Engineer: The site's only aromatic residue is a phenylalanine, on a helix beside a valine-rich strand. The target is a glycosyltransferase family 2 protein from Phenylobacterium sp., possibly just one domain of it.

Its sequence is: MAKSTPDISVVVPVFDEEGAAPDLAREIAAAFAGRDYEMIFVDDKSRDDTRAVLTALKAEIPQLRVLGHTKNSGQS

The starting nanobody is: QVQLQESGGGLVQPGGSLRLSCAASGSDSTFDNMGWYRQDPGKGRELVALINIYGVTEYAGSVKGRFTISRDNAKNTVYLEMSSLKPEDTAVYYCNAETVTGGRIHPIFWGQGTQVTVSS

Predicted structure:
């Protein structure tokens, strides 16, 4: 029977961490290499480029997922 | 590495009862949240019940009053007592456990799943 969820879900809350979050994602990918895992960055309405840099990183790390709320500055 | 082993699934008639168990091994630390999720083929996993290290519980509305989650911290084991089972409860049940790391990453480990089938 095929599994629809990986063996490990690594959850990482982030806020305004556009510089640090990609490095952390790469560290997690290295630590869990060879495992059936996903990593889930939960963006808590970052105001910087945190979500954008993590989204771009999905091309490098297929196990990476980004979840969170979108906040438009003019519609707060 | 942390491994979770579910047991107690099976075939039961409507109105029946089952007790699921999930033992976690391969960790020197106590787990924070432990819980049960269920999944139909082709759908996402649905929360059934959660219990934290202090025994505080949360239940999905669809199972409240019929299911009881409990844990034995000394054995790193979580249980799900299911009663008044309905055909709608048919699913693969997965346990999970979140390790207490003290850091910013929160590894959540999943079991392999145990089938519960409620059918006349």
């Amino acid at each position: 029977m095929a599994k629809s969820t990986p063996d490990i879900s690594v959850v990482v809350p982030v806020f305004d961490e556009e510089g640090a979050a990609p490095d952390l994602a790469r560290e997690i990918a290295a630590a869990f290499a060879g495992r059936d895992y996903e990593m889930i960055f939960v963006d808590d309405k970052s105001r910087d480029d945190t979500r954008a840099v993590l989204t771009a990183l999905k091309a490098e790390i297929p196990q990476l997922r980004v979840l969170g709320h979108t906040k438009n500055s003019g519609q707060s | 590495q942390v491994q979770l082993q579910e047991s107690g699934g099976g075939l039961v008639q409507p109105g029946g009862s089952l007790r699921l168990s999930c033992a976690a091994s391969g960790s020197d630390s106590t787990f924070d949240n432990m819980g049960w999720y269920r999944q139909d083929p082709g759908k996402g996993r649905e929360l059934v019940a959660l219990i934290n290290i202090y025994g505080v519980t949360e239940y999905a509305g669809s199972v409240k009053g019929r299911f009881t989650i409990s844990r034995d911290n000394a054995k790193n084991t979580v249980y799900l007592e299911m009663s008044s089972l309905k055909p709608e409860d048919t699913a693969v049940y997965y346990c999970n456990a979140e390790t207490v790391t003290g850091g910013r990453i929160h590894p959540i480990f999943w079991g392999q799943g145990t089938q519960v089938t409620v059918s006349s």

With each chain numbered sequentially, not by an antibody scheme, how do they meet?

Analyst: All structures and binding effects here are computed predictions, not laboratory measurements. The binder's H106 and I108 in CDR3, and W110 in the framework, pair backbone to backbone with the target's V11, S9 and D7. Binder I105 packs against target V12 and L24, and binder F109 against target I8. Each round is compared with the incumbent, the best design so far.

Engineer: What does I108T in CDR3 do?

Analyst: It scores far below the starting design, which stays the incumbent. I108 hydrogen-bonds to the backbone of target S9 and rests against S9 and V11, whereas the variant has no reliable pose. Threonine keeps the branched shape but is smaller and polar, which may suit this strand's greasy surface poorly.

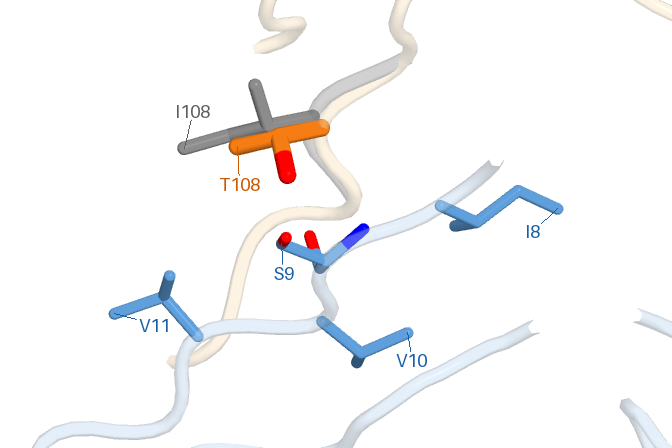
I108T, overlaid on the earlier pose, near target I8, S9, V10 and V11, with the old side chain gray, the new orange and the target blue. Each close-up shows one of several predicted models, with close polar atoms joined by dashes; the discussion ignores those that don't recur across predictions.

Engineer: How about R104Y, H106A and P107I together in CDR3?

Analyst: They come out ahead in the prediction, and all three carry forward. Y104 leans on target P13, giving up arginine's hydrogen bond there, its salt bridge to E17 and its L24 contact. A106 keeps the backbone bond to V11 but loses histidine's packing. I107 reaches the target's phenylalanine, F32, where proline only grazed S9 and V10. Binder I108 and W110 lose their packing on V11 and T5, respectively. The new hydrophobic contact may outweigh the losses, but no single swap can take the credit.

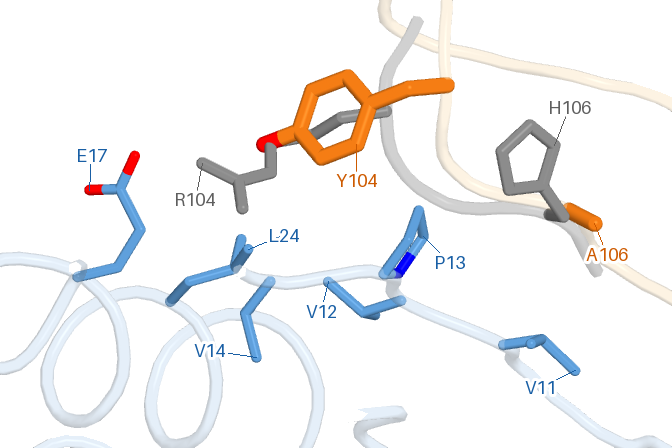
R104Y and H106A beside target V11, V12, P13, V14, E17 and L24.

Engineer: And I105L, in the same loop?

Analyst: That scores below the incumbent and is dropped. Isoleucine touches both V12 on the target's strand and L24 on its helix, while leucine touches V10 and V12. The two are the same size, so the position of the branch probably matters for spanning strand and helix.

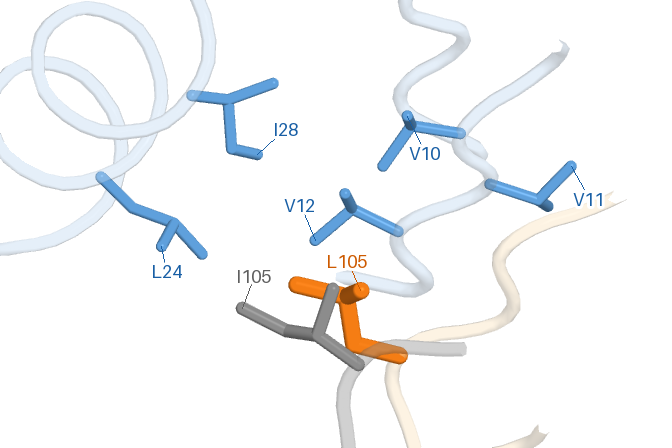
I105L among target V10, V11, V12, L24 and I28.

Engineer: What happens with I107L, I108P and F109Y?

Analyst: The trio comes out far behind and is discarded. With no dependable pose, the old contacts with target F32, S9 and I8 can't be followed. Proline lacks the amide hydrogen used in strand pairing, making I108P a suspect, though this round doesn't isolate it.

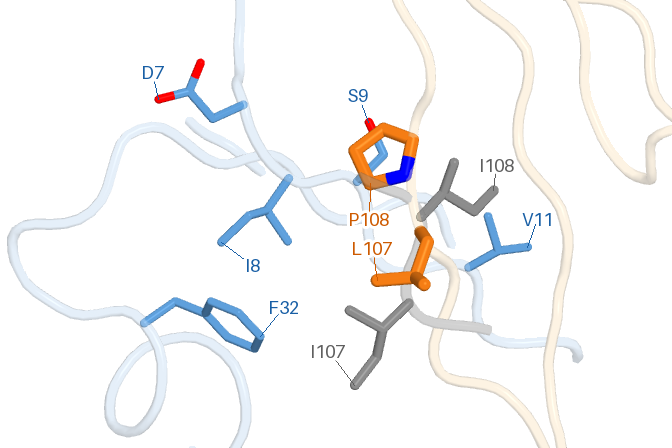
I108P and I107L near target D7, I8, S9, V11 and F32.

Engineer: What about E58V in CDR2, with A106H and I107P?

Analyst: The result scores far below the incumbent, and none of it is kept. E58 has no stable target contact, A106 pairs with target V11 and I107 touches F32, but the variant can't be placed with confidence. The contacts don't explain so large a fall, since the starting design docks with both H106 and P107.

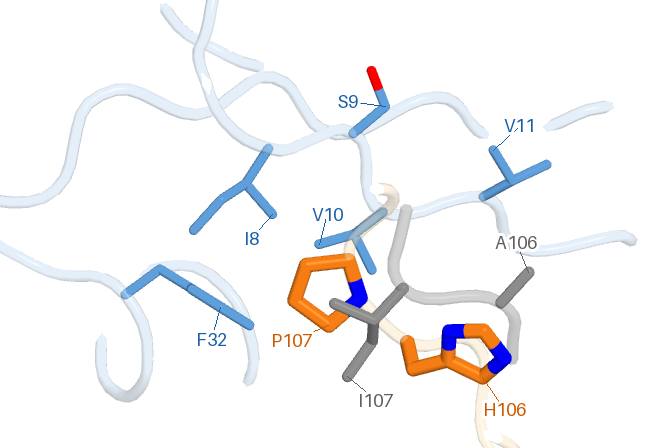
A106H and I107P, overlaid on the earlier pose, near target I8, S9, V10, V11 and F32.

Engineer: How does I105A fare?

Analyst: It comes out far behind, so isoleucine stays. Packing on target V12 and L24 dwindles to a brush with V11 and V12. Binder Y104 shifts from P13 to L24, and I107 picks up V10, but these apparently can't make up for the space a lone methyl group leaves.

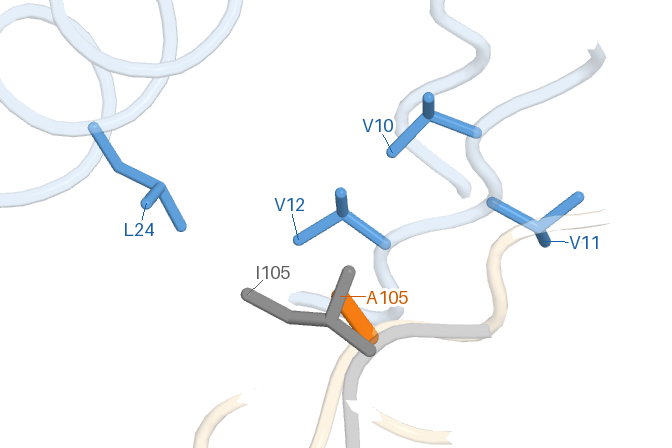
I105A among target V10, V11, V12 and L24.

Engineer: And F109L, at the end of CDR3?

Analyst: Leucine scores far below phenylalanine and is not kept. F109 lies against target I8, while the variant finds no convincing pose. Both side chains are hydrophobic, so the broad, flat ring may be what counts.

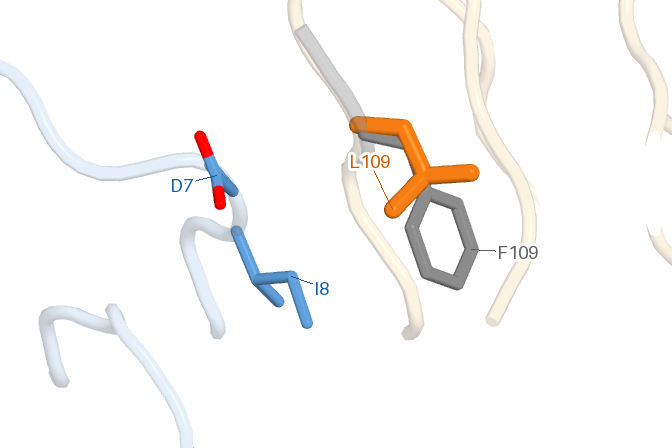
F109L, overlaid on the earlier pose, beside target D7 and I8.

Engineer: What comes of combining I105L, I108F and F109Y?

Analyst: They land far behind in the prediction, and the incumbent stands. L105 holds target V12 but loses L24. F108 keeps the S9 backbone bond and adds V11 packing, and Y109 still meets I8. Binder V2 gains a hydrogen bond to R35 and I107 touches V10, while Y104 leaves P13. I105L already costs something alone and probably contributes, but the contacts don't account for the full drop.

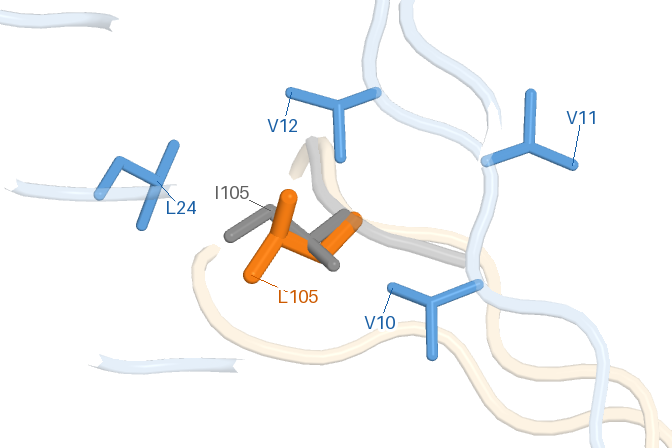
I105L beside target V10, V11, V12 and L24.

Engineer: What does A106H do by itself?

Analyst: It scores above the incumbent and replaces it. The backbone bond to target V11 is unchanged, and the differences lie elsewhere: binder Y104 moves from P13 onto V12 and L24, and W110 regains T5. Histidine may help by changing how the loop sits. This also suggests that alanine was not the helpful part of round two.

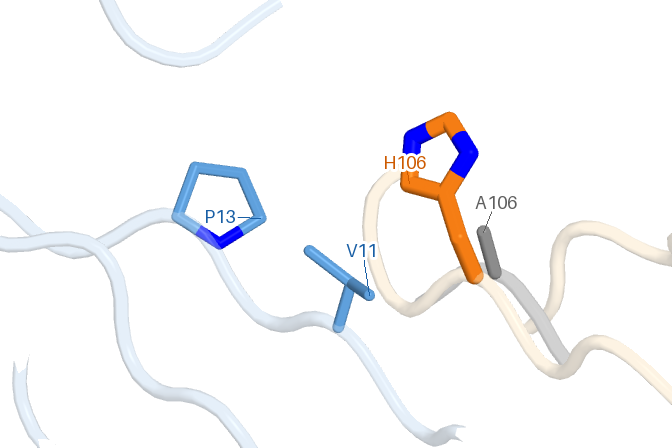
A106H beside target V11 and P13.

Engineer: How about Y104W?

Analyst: Tryptophan comes out behind, so tyrosine remains. Both rings pack against target V12 and L24, so the contacts don't explain the difference. The bulkier ring may simply fit less comfortably.

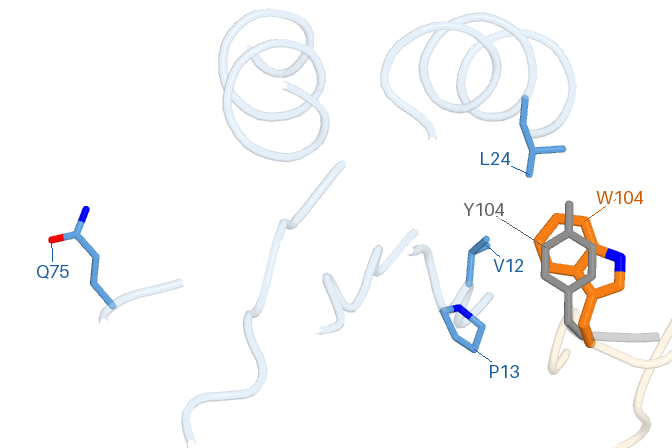
Y104W near target V12, P13, L24 and Q75.

Engineer: And I105F?

Analyst: It scores far below the incumbent and is set aside. Phenylalanine keeps target V12 but loses L24, as leucine and alanine do. Smaller, larger and equal-sized replacements all trail, which points to a need for isoleucine's particular shape.

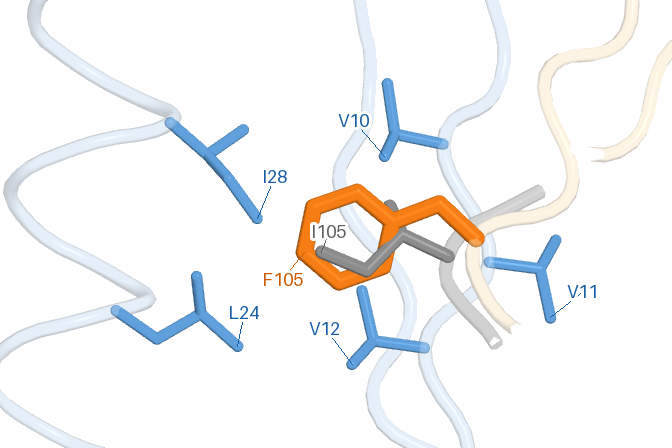
I105F among target V10, V11, V12, L24 and I28.

Engineer: Where does F109G land?

Analyst: Far behind in the prediction, and F109 stays. Glycine has no side chain to lay against target I8, and no trustworthy pose emerges. Its flexibility might also loosen the stretch that pairs with the target's strand.

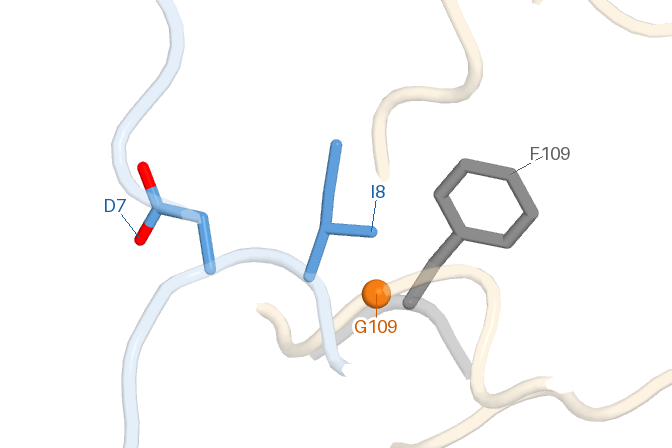
F109G, overlaid on the earlier pose, beside target D7 and I8.

Engineer: What about F109Y alone?

Analyst: It scores about level with the incumbent, which keeps its place. Tyrosine packs on target I8 as phenylalanine does. Given the leucine and glycine results, the ring seems to matter, while the hydroxyl makes little difference. The falls in rounds four and eight therefore probably owe more to the other swaps.

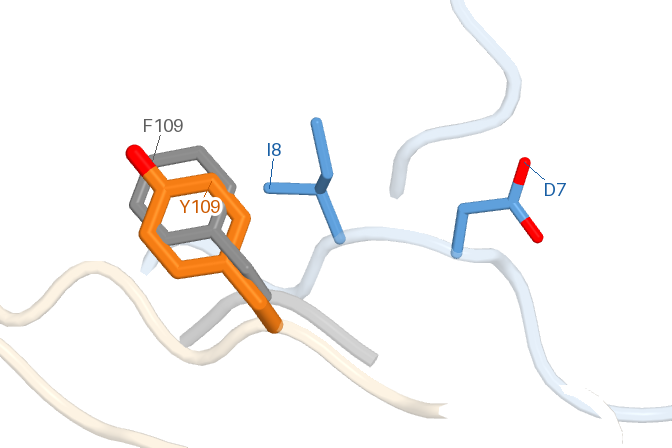
F109Y beside target D7 and I8.

Engineer: How do Y104F, I105R and I108V do together?

Analyst: They come out far behind, and none carries forward. In the incumbent, Y104 and I105 cover target V12 and L24 and I108 pairs with S9, but the variant's placement is uncertain. Arginine would put a charge into a hydrophobic patch, a plausible cause that can't be separated from the other two swaps.

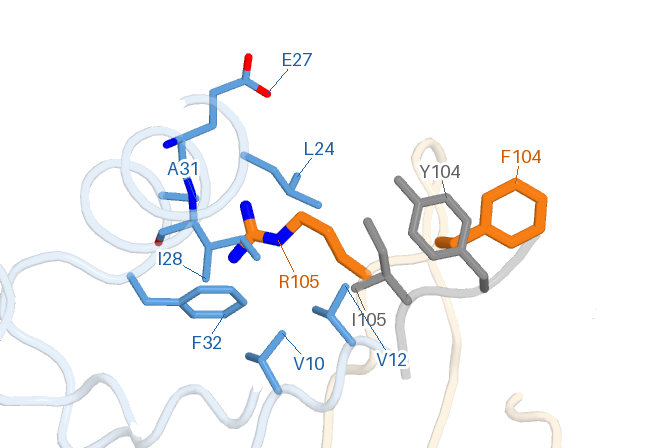
Y104F and I105R, overlaid on the earlier pose, near target V10, V12, L24, E27, I28, A31 and F32.

Engineer: And G102R, earlier in CDR3?

Analyst: That scores above the incumbent and takes over. Glycine makes no lasting target contact, whereas arginine forms a salt bridge with E27 on the target's helix. The binder's framework Q39 also gains a hydrogen bond to target S4. The long, positive side chain likely helps by reaching an acid beside the hydrophobic patch while leaving the packing intact.

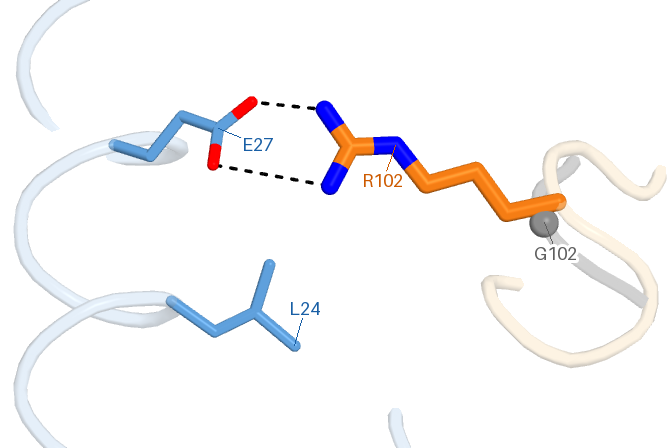
G102R beside target L24 and E27.

Engineer: What do I105Y, H106F and I107N give?

Analyst: A design that comes out far behind and is not adopted. The old residues engage target V12, L24, V11 and F32, and the new ones yield no credible pose. A large ring at 105 echoes I105F, and polar asparagine seems a poor partner for F32, but the blame can't be divided.

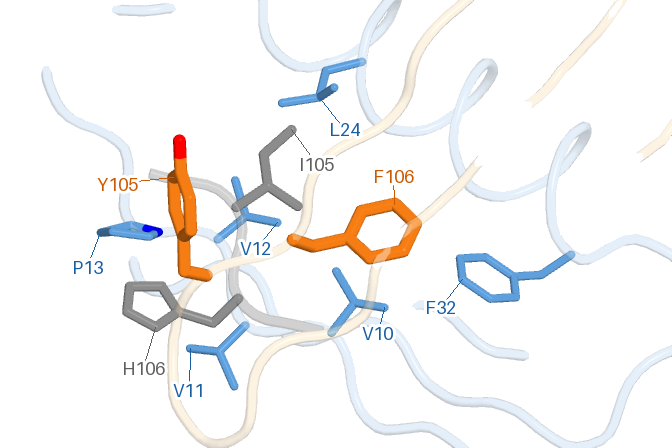
H106F and I105Y near target V10, V11, V12, P13, L24 and F32.

Engineer: Which design is best overall?

Analyst: The one from round fifteen, carrying G102R, R104Y and P107I, with H106 restored. It scores far above the start, with a confidently predicted interface.

Its sequence is: QVQLQESGGGLVQPGGSLRLSCAASGSDSTFDNMGWYRQDPGKGRELVALINIYGVTEYAGSVKGRFTISRDNAKNTVYLEMSSLKPEDTAVYYCNAETVTRGYIHIIFWGQGTQVTVSS

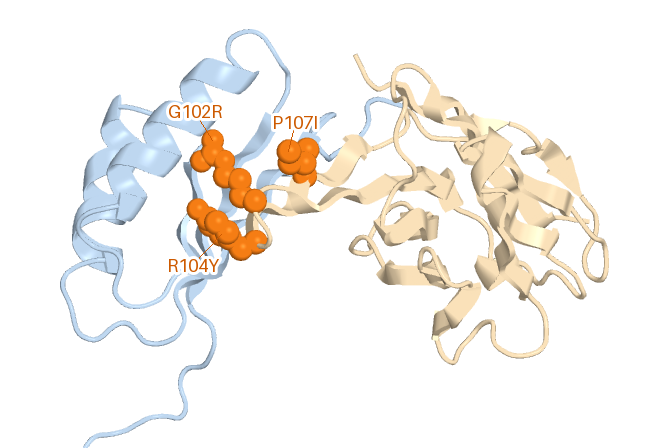
The whole final complex, with the target pale blue, the binder pale orange and side chains that differ from the start as orange spheres.

Engineer: So what does this target want from a binder?

Analyst: The predictions favor a binder strand whose positions 106, 108 and 110 pair with the backbone of target V11, S9 and D7, with histidine preferred to alanine at 106. They favor isoleucine at 105 spanning target V12 and L24, tyrosine over tryptophan at 104, isoleucine over threonine at 108, and phenylalanine or tyrosine at 109 against target I8. Isoleucine at 107 meets target F32, though its benefit is never isolated. At the edge, arginine at 102 suits target E27, while framework contacts include the binder's Q1 with R35 and Q39 with S4.

The predictions argue against reshaping 105 or removing the ring at 109. Less firmly, because those swaps come in groups, they argue against proline at 108 and charged or polar side chains at 105 and 107, which face the target's hydrophobic surface.